Target, an ATP-binding protein from Thermomonosporaceae: MEWTLTYPGLPAMVPAARAFVRAMLEETPRAEDVELVTSELVANSLRHTPAGLSGGTFTVAVTVRHGWARVAVTDSGSGDWRHAASRPGDDEEYGRGLLIVEVCADKAGHDVAEDGQTMWAEFTWRIR

Starting nanobody: EVQLVESGGGLVQAGGSLRLSCAASGFTYRRYKMYWYRQAPGKEREWVAAIKYYGNIDYADSVKGRFTISRDNSKNTVYLQMNSLKPEDTAVYYCNVAVVDDDDRAYEYWGQGTQVTVSS

Co-folded model of the target and the binder:
């Protein structure tokens, strides 16, 4: 099953994004990890995407399957993400957020397109 | 304060085995990921194995089938069993822990390293 919601690119939307992913994963043992990771992915998207410029947005997609889930955050990409990525290596002020993703998610990745970028994380658990 | 102490390194002939230990003290966080890294002289540090608090284990391709990571929760210790050792496994082996505390803040800690030397 897959759910998608798009939000204005505003920090005030972070609680709504957390509530959305929490609701979709409440029946799983990973809900807390997914919620925290989503918060970090959205924060990263807001940092790379000029919030409020030209109506910037971010989209949260949640996929849940048997013993597996994925959250993906896609920003609108109206700006040049390469400028925001001028500090690769994942070791600047983003280091704490990326470390949270590394600890709390089982896998994570980053897909880049001309008009936006997607950050995603995957979570597994044992089925009873 | 968090401390990581590696032990179990030494000199071994090719084909031999060693078991490394990483004893952790000073933290009780539930959310953590423990890593083994290694660094040979003149080379960049490379990842070897990881164990996550949700039980997921992963290995670098170069050590799959030869190395096994495990954890003893009662001793707060992570092990790396290294079998079928090759001269190219010669390196300083580092334990690394990433934790997320109860306030959702992340920290990273490194051990001092233990030398593994595999002679031909």
């Amino acid at each position: 099953m897959e759910w998608t919601l798009t939000y204005p690119g505003l920090p005030a939307m972070v609680p709504a994004a957390r509530a959305f992913v929490r609701a979709m994963l409440e029946e799983t043992p990973r809900a807390e990890d997914v919620e925290l990771v989503t918060s970090e992915l959205v924060a990263n998207s807001l940092r790379h995407t000029p919030a409020g410029l030209s109506g910037g947005t971010f989209t949260v997609a949640v996929t849940v399957r048997h013993g597996w889930a994925r959250v993906a955050v896609t920003d609108s990409g109206s700006g040049d993400w390469r400028h925001a990525a001028s500090r690769p290596g994942d070791d600047e002020e983003y280091g704490r957020g990326l470390l949270i993703v590394e600890v709390c998610a089982d896998k994570a990745g980053h897909d880049v397109a001309e008009d936006g970028q997607t950050m995603w994380a995957e979570f597994t658990w044992r089925i009873r | 304060e968090v401390q990581l102490v590696e032990s179990g390194g030494g000199l071994v002939q090719a084909g031999g085995s060693l078991r490394l230990s990483c004893a952790a003290s000073g933290f009780t966080y539930r959310r953590y990921k423990m890593y083994w890294y290694r660094q040979a002289p003149g080379k960049e540090r490379e990842w070897v194995a990881a164990i996550k608090y949700y039980g997921n284990i992963d290995y670098a391709d170069s050590v799959k089938g030869r190395f096994t990571i495990s954890r003893d929760n009662s001793k707060n210790t992570v092990y790396l069993q290294m079998n079928s050792l090759k001269p190219e496994d010669t390196a300083v082996y580092y334990c690394n822990v990433a934790v997320v505390d109860d306030d959702d803040r992340a920290y990273e800690y490194w051990g001092q390293g233990t030398q593994v030397t595999v002679s031909s």

The site on the target is mostly helical. It combines a hydrophobic patch of Leu36, Leu99, Ile100, Val103 and Cys104 with the charged Arg30, Glu32, Asp33 and Glu102, and continues through Ala105 in a loop to Asp106 on a strand. The nanobody starts with CDR3 against the hydrophobic patch, while CDR1 and CDR2 make mainly polar contacts. Residues are numbered sequentially along each chain, without an antibody numbering scheme. All structures and changes in binding described here are computed, and none is measured. Each mutant is built on and compared with the reference, the best design up to that point.

A106Y, in CDR3, makes predicted binding stronger. The binder's alanine touches only target Leu99, whereas tyrosine spans Leu99 and Val103, and covering more of this hydrophobic surface probably explains the gain. Elsewhere, binder Arg31 and Asn56 settle against target Cys104 and Asp106, respectively. Binder Ala98 leaves target Leu99, and hydrogen bonds are lost from binder Tyr35 to target Glu102 and from binder Tyr53 to target Asp33. This mutant becomes the reference.

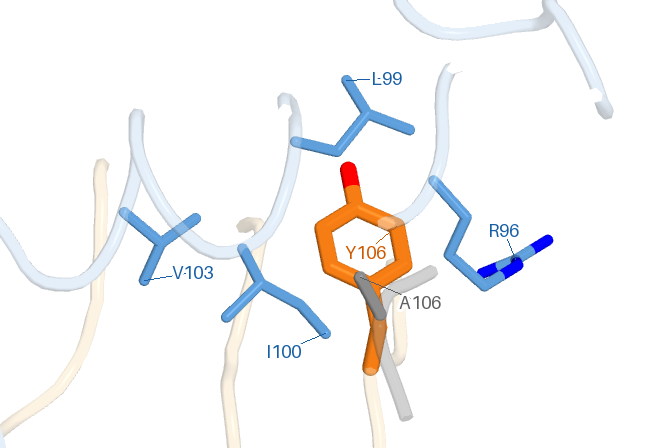
A106Y beside target Arg96, Leu99, Ile100 and Val103, with the old side chain in gray, the new one in orange and target residues in blue. Each close-up shows one of several predicted models, with close polar atoms joined by dashes; the text counts only contacts that most of the models share.

K52R, in CDR2, leaves predicted binding about the same. Lysine donates hydrogen bonds to the target backbone at Glu102, Ala105 and Asp106. Arginine preserves them, adds a salt bridge to Glu102 and lies against Ala105 and Asp106. The additions bring no clear benefit, which suggests that lysine already supplies what this spot needs, and the reference keeps it.

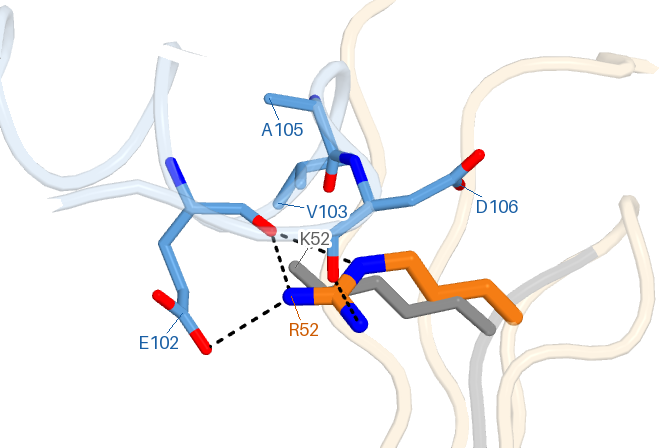
K52R with target Glu102, Val103, Ala105 and Asp106.

With Y35G + Y54S, predicted binding is much stronger. Binder position 35 has no persistent contact with the target before or after the swap. In CDR2, Tyr54 rests against target Arg30 and Trp125, while the smaller serine hydrogen-bonds to target Asp106. Next door, binder Tyr53 regains its hydrogen bond to target Asp33 and nestles against that residue. Binder Arg30 also gains a salt bridge to target Glu32, though binder Arg31 slips off target Cys104. Removing bulk may let the loops seat better, but neither swap can be credited separately. Both join A106Y in the new reference.

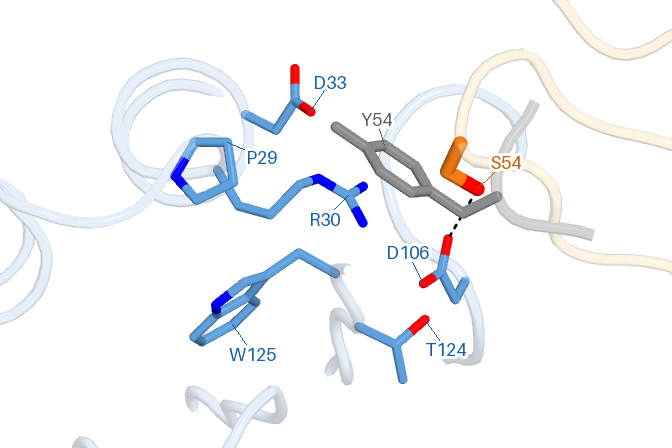
Y54S with target Pro29, Arg30, Asp33, Asp106, Thr124 and Trp125.

Y53H + S54N makes predicted binding much weaker. Binder Tyr53 hydrogen-bonds to target Asp33 and fits against Asp33, Val103 and Cys104, but the shorter histidine only grazes Asp33 and Val103. Asparagine at 54 retains the hydrogen bond to target Asp106, so position 53 is the likelier cause, although the pair cannot prove it. Binder Tyr106 also shifts from target Val103 to Ile100, and binder Asn56 leaves target Asp106.

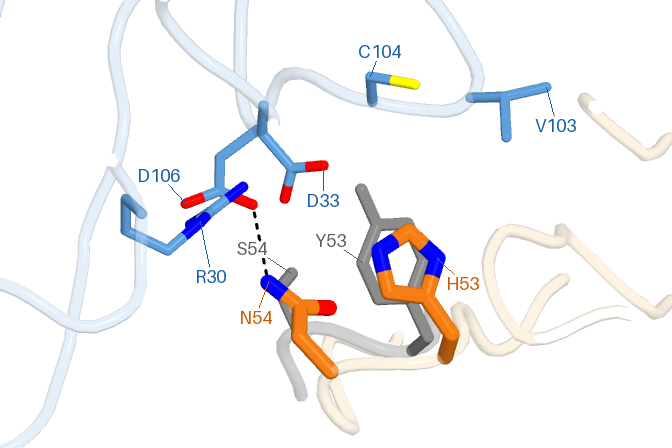
Y53H + S54N with target Arg30, Asp33, Val103, Cys104 and Asp106.

Predicted binding is essentially unchanged by K33R + N56R. At binder position 33, in CDR1, arginine lies along target Glu102 and forms a salt bridge with it, just as lysine does. At 56, in CDR2, arginine maintains asparagine's contact with target Asp106 and extends to Lys107. The existing interactions survive, which may be why the pair is tolerated, and the reference stays as it is.

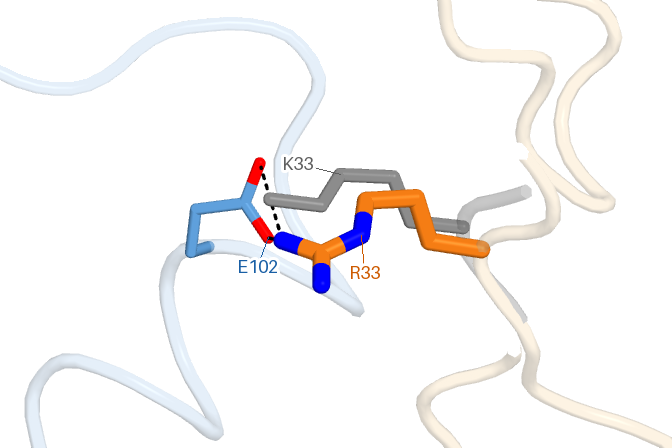
K33R with target Glu102.

Y53F + Y106V gives much weaker predicted binding. Phenylalanine lacks the hydroxyl that bonds binder Tyr53 to target Asp33, and its ring also loses hold of Val103 and Cys104, suggesting that the hydroxyl helps keep the ring in place. Valine at binder position 106 meets target Arg96, Leu99 and Ile100 but misses Val103. Both tyrosines are gone at once, so their shares of the loss cannot be separated.

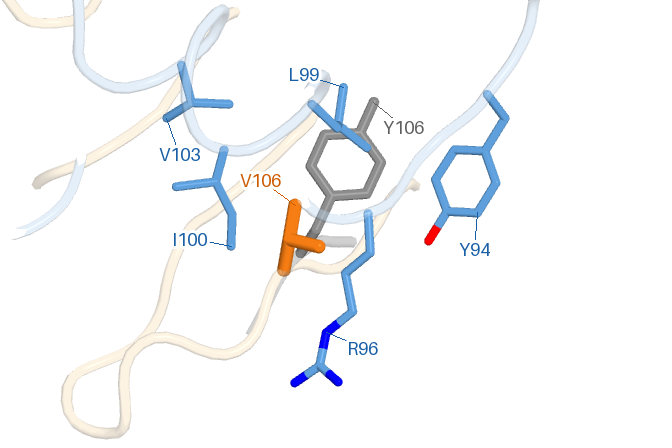
Y106V with target Tyr94, Arg96, Leu99, Ile100 and Val103.

Y53L alone weakens predicted binding. Leucine makes no lasting contact with the target, giving up tyrosine's hydrogen bond to Asp33 and its fit against Val103 and Cys104. Binder Asn56 also comes away from target Asp106. This single swap shows that position 53 matters in its own right, and hydrophobicity is apparently not enough where an acid borders the nonpolar patch.

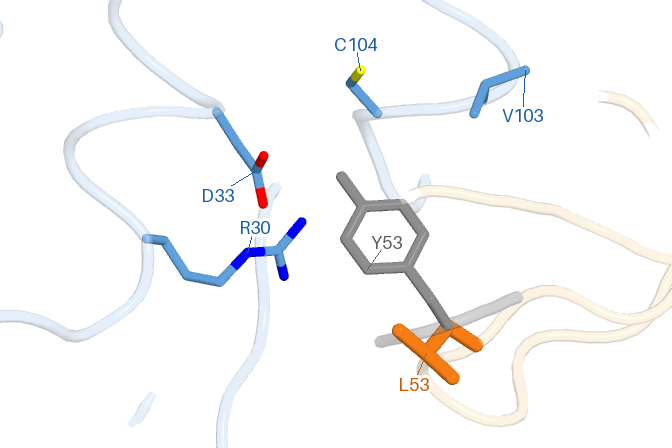
Y53L with target Arg30, Asp33, Val103 and Cys104.

For V99I + Y106Q, both in CDR3, predicted binding is weaker. Binder position 99 only brushes target Val103 with either side chain. Glutamine at 106 lies against target Leu99 and Ile100 and hydrogen-bonds to their backbone, but it loses tyrosine's contact with Val103. The new polar bonds may be a poor trade for a ring over hydrophobic surface, though a cost from isoleucine cannot be excluded.

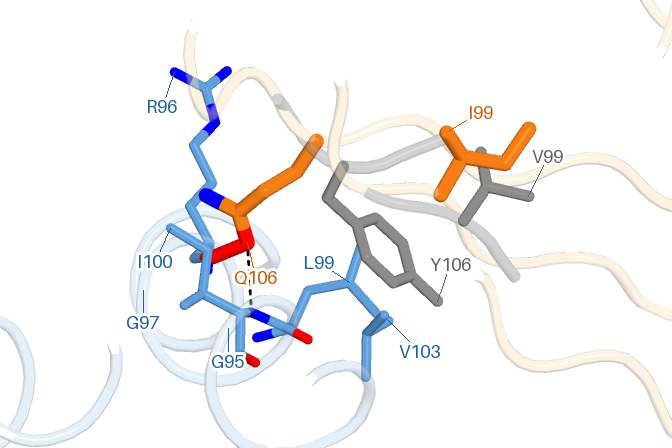
V99I + Y106Q with target Gly95, Arg96, Gly97, Leu99, Ile100 and Val103.

Predicted binding also weakens with Y106L. Like valine, leucine sits against target Arg96, Leu99 and Ile100 instead of spanning Leu99 and Val103. Binder Ala98 picks up target Leu99, and binder Lys33 shifts its close contact from target Glu102 to Val103, without making up the difference. Since this swap stands alone, it suggests that tyrosine's shape and reach matter beyond its ability to offer nonpolar surface.

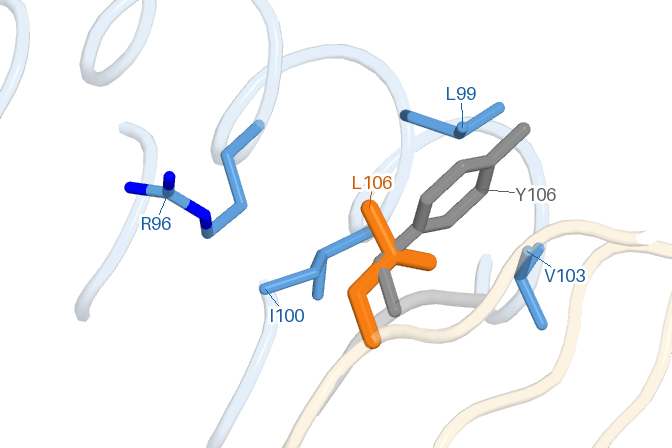
Y106L with target Arg96, Leu99, Ile100 and Val103.

Y32I + Y53W comes out weaker in predicted binding. Binder position 32, in CDR1, has only a glancing contact with target Val103 either way. Tryptophan at 53 holds none of tyrosine's contacts with target Asp33, Val103 and Cys104, so a larger aromatic ring seems to be no substitute. Binder Arg30 and Arg31 form salt bridges to Asp33, and Arg31 reaches Cys104, but these do not rescue the pair.

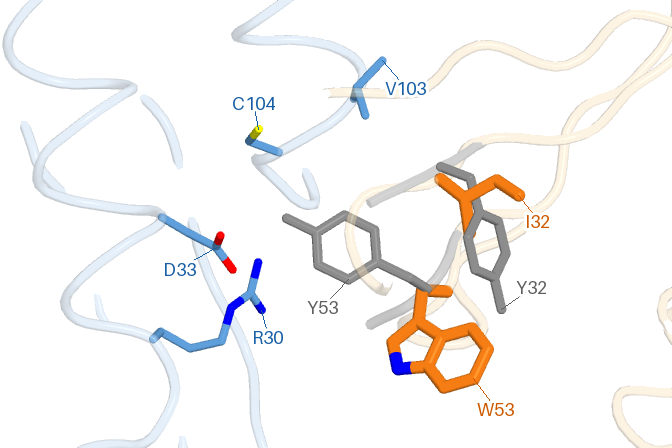
Y32I + Y53W with target Arg30, Asp33, Val103 and Cys104.

S54F + Y106D lowers the predicted strength of binding. Phenylalanine at 54 spreads across target Arg30, Cys104, Ala105 and Asp106, but it cannot make serine's hydrogen bond to Asp106, and neighboring binder Tyr53 no longer presses against target Asp33. Aspartate at binder position 106 abandons target Val103 and puts a charge against Leu99 and Ile100. Either swap could be responsible.

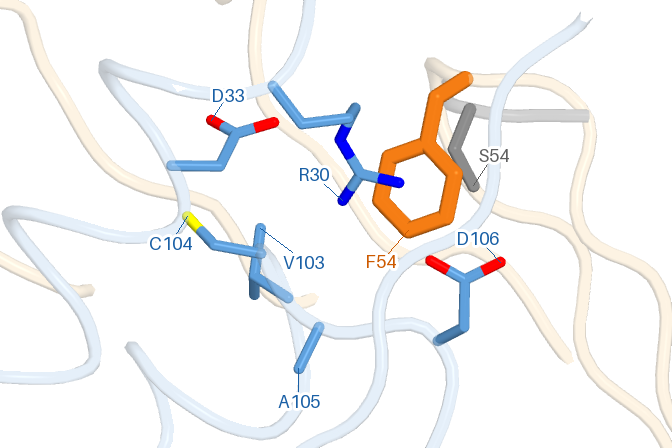
S54F with target Arg30, Asp33, Val103, Cys104, Ala105 and Asp106.

N56R + D104G has little effect on predicted binding. Arg56 again contacts target Asp106 and Lys107, here bringing its positive charge close to the lysine's. In CDR3, glycine at 104 gives up aspartate's contact with target Leu36 and only skims Leu36 and Ile100. Meanwhile, binder Arg31 gains salt bridges to target Glu32 and Asp33, and binder Tyr53 bonds to the backbone of target Cys104. Gains and losses may cancel, or both positions may simply be tolerant. The reference is retained.

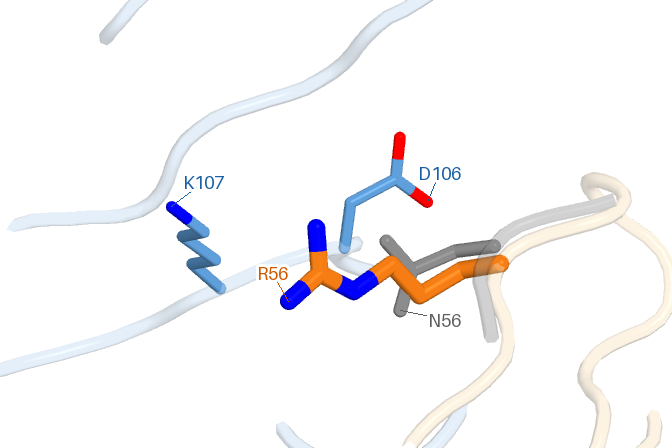
N56R with target Asp106 and Lys107.

R31F, in CDR1, yields weaker predicted binding. The arginine is only in light contact with target Glu32, Asp33, Leu36, Val103 and Cys104, whereas phenylalanine sits firmly against Glu32, Leu36 and Cys104. Binder Tyr53 even gains a hydrogen bond to the Cys104 backbone. These contacts do not explain the result. One possibility is that a positive charge near Glu32 and Asp33 helps even without a fixed salt bridge.

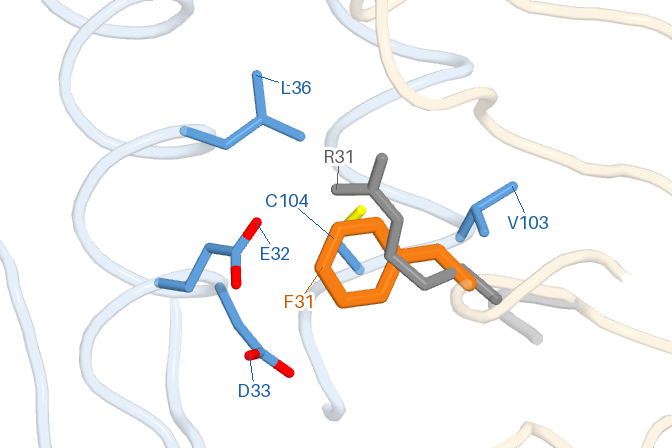
R31F with target Glu32, Asp33, Leu36, Val103 and Cys104.

Predicted binding is far weaker with Y53R. Arginine could in principle pair with target Asp33, yet it finds no stable partner, and tyrosine's contacts with Asp33, Val103 and Cys104 all disappear. Binder Arg31 moves against Cys104 without repairing the loss. A flexible, charged side chain seems poorly suited to a position that is partly hydrophobic.

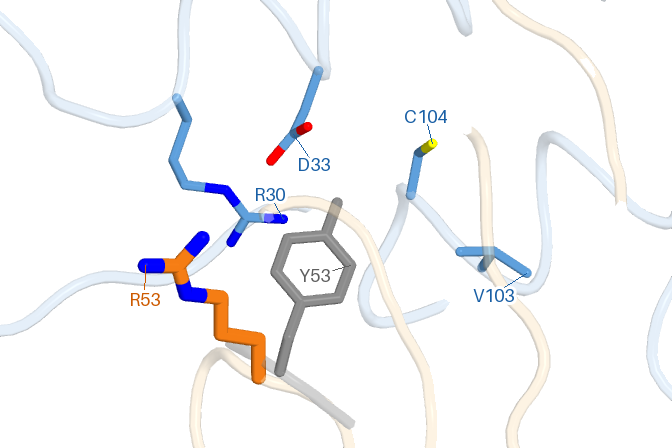
Y53R with target Arg30, Asp33, Val103 and Cys104.

Y32R + S54D causes a large drop in predicted binding strength. Arginine at 32 remains as marginal to target Val103 as tyrosine is. Aspartate at 54 replaces serine's hydrogen bond to target Asp106 with a close approach of like charges. Binder Tyr53 also loses its snug fit against target Asp33 and Val103, although binder Arg30 gains a salt bridge to Asp33. Repulsion that unsettles CDR2 is a plausible cause, but the swap at 32 may contribute.

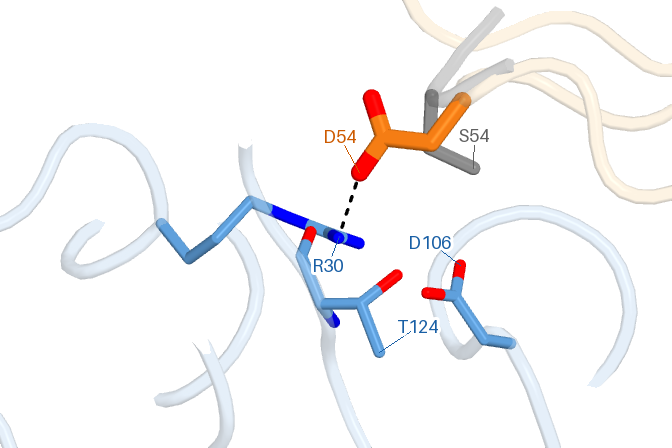
S54D with target Arg30, Asp106 and Thr124.

D104S + Y106R is predicted to bind more weakly. Serine at 104 loosens the contact with target Leu36. Arginine at 106 lies along target Arg96, Leu99 and Ile100 and hydrogen-bonds to the Arg96 backbone, but it loses Val103 and brings two positive side chains together. New salt bridges from binder Arg31 to target Glu32 and Asp33 do not compensate. Because glycine at 104 is tolerated in another pair, position 106 is the more likely source of the loss.

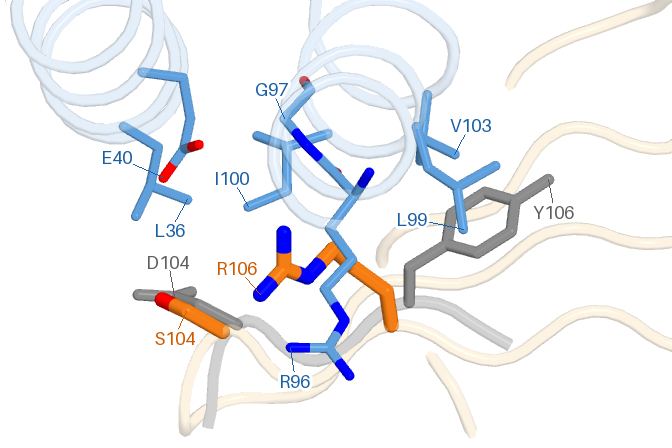
D104S + Y106R with target Leu36, Glu40, Arg96, Gly97, Leu99, Ile100 and Val103.

With Y53K + Y106E, predicted binding is far weaker. Lysine at 53, like arginine, fails to engage target Asp33 or the hydrophobic residues beside it. Glutamate at 106 lies against target Leu99 and Ile100 and misses Val103. Both tyrosines give way to charges at hydrophobic surface, and each swap may contribute.

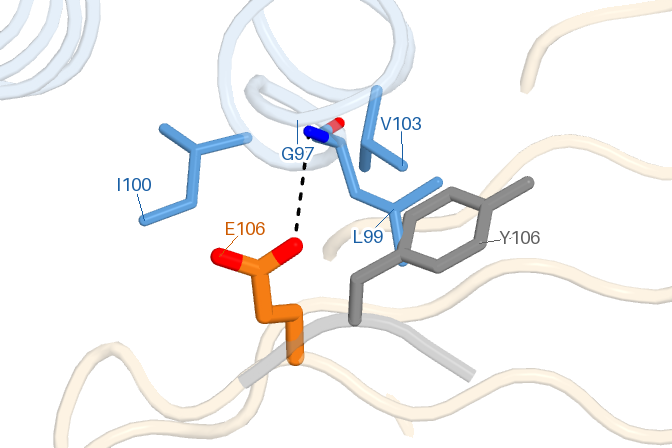
Y106E with target Gly97, Leu99, Ile100 and Val103.

The best design overall is the reference carrying Y35G + Y54S + A106Y. Its predicted binding is much stronger than that of the starting nanobody, and its interface is modelled with confidence.

Final nanobody: EVQLVESGGGLVQAGGSLRLSCAASGFTYRRYKMGWYRQAPGKEREWVAAIKYSGNIDYADSVKGRFTISRDNSKNTVYLQMNSLKPEDTAVYYCNVAVVDDDDRYYEYWGQGTQVTVSS

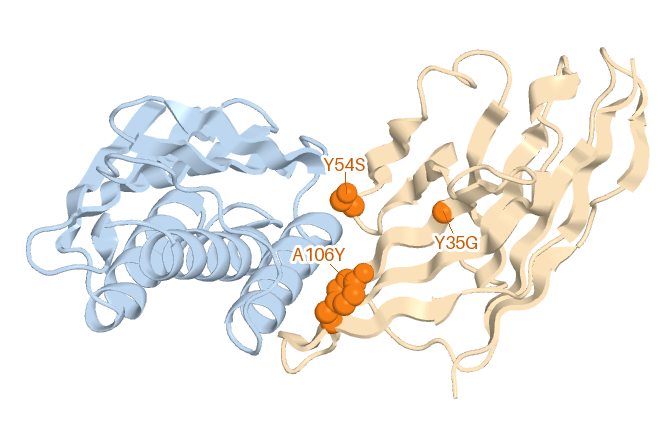
The whole final complex, with the target in pale blue, the binder in pale orange and the side chains that differ from the start as orange spheres.

For this target, the predictions favor tyrosines at binder positions 53 and 106, both touching target Val103. Tyr53 combines a ring against Val103 and Cys104 with a hydroxyl for Asp33, and no replacement tried reproduces that fit. Tyr106 spans target Leu99 and Val103, while the aliphatic, polar and charged alternatives all miss Val103. Binder Val100, which is never varied, covers target Ile100, Val103 and Cys104 as well.

Around this core, the predictions favor a small, neutral hydrogen-bond donor at binder position 54, facing target Asp106. The evidence for serine there comes together with glycine at 35. Lysine or arginine appears to suit binder position 33, opposite target Glu102, and position 52, opposite the target backbone at Glu102, Ala105 and Asp106. Near target Glu32 and Asp33, binder Arg30 supplies a salt bridge and Arg31 is preferred to phenylalanine. Binder positions 56 and 104 look more forgiving, though they are only varied in pairs.

The predictions argue against replacing either key tyrosine, especially with a charged residue, and, less directly, against an acid or a bulky ring at binder position 54. They give little reason to add contacts for their own sake, since extra salt bridges or closer packing at the rim often bring no computed gain.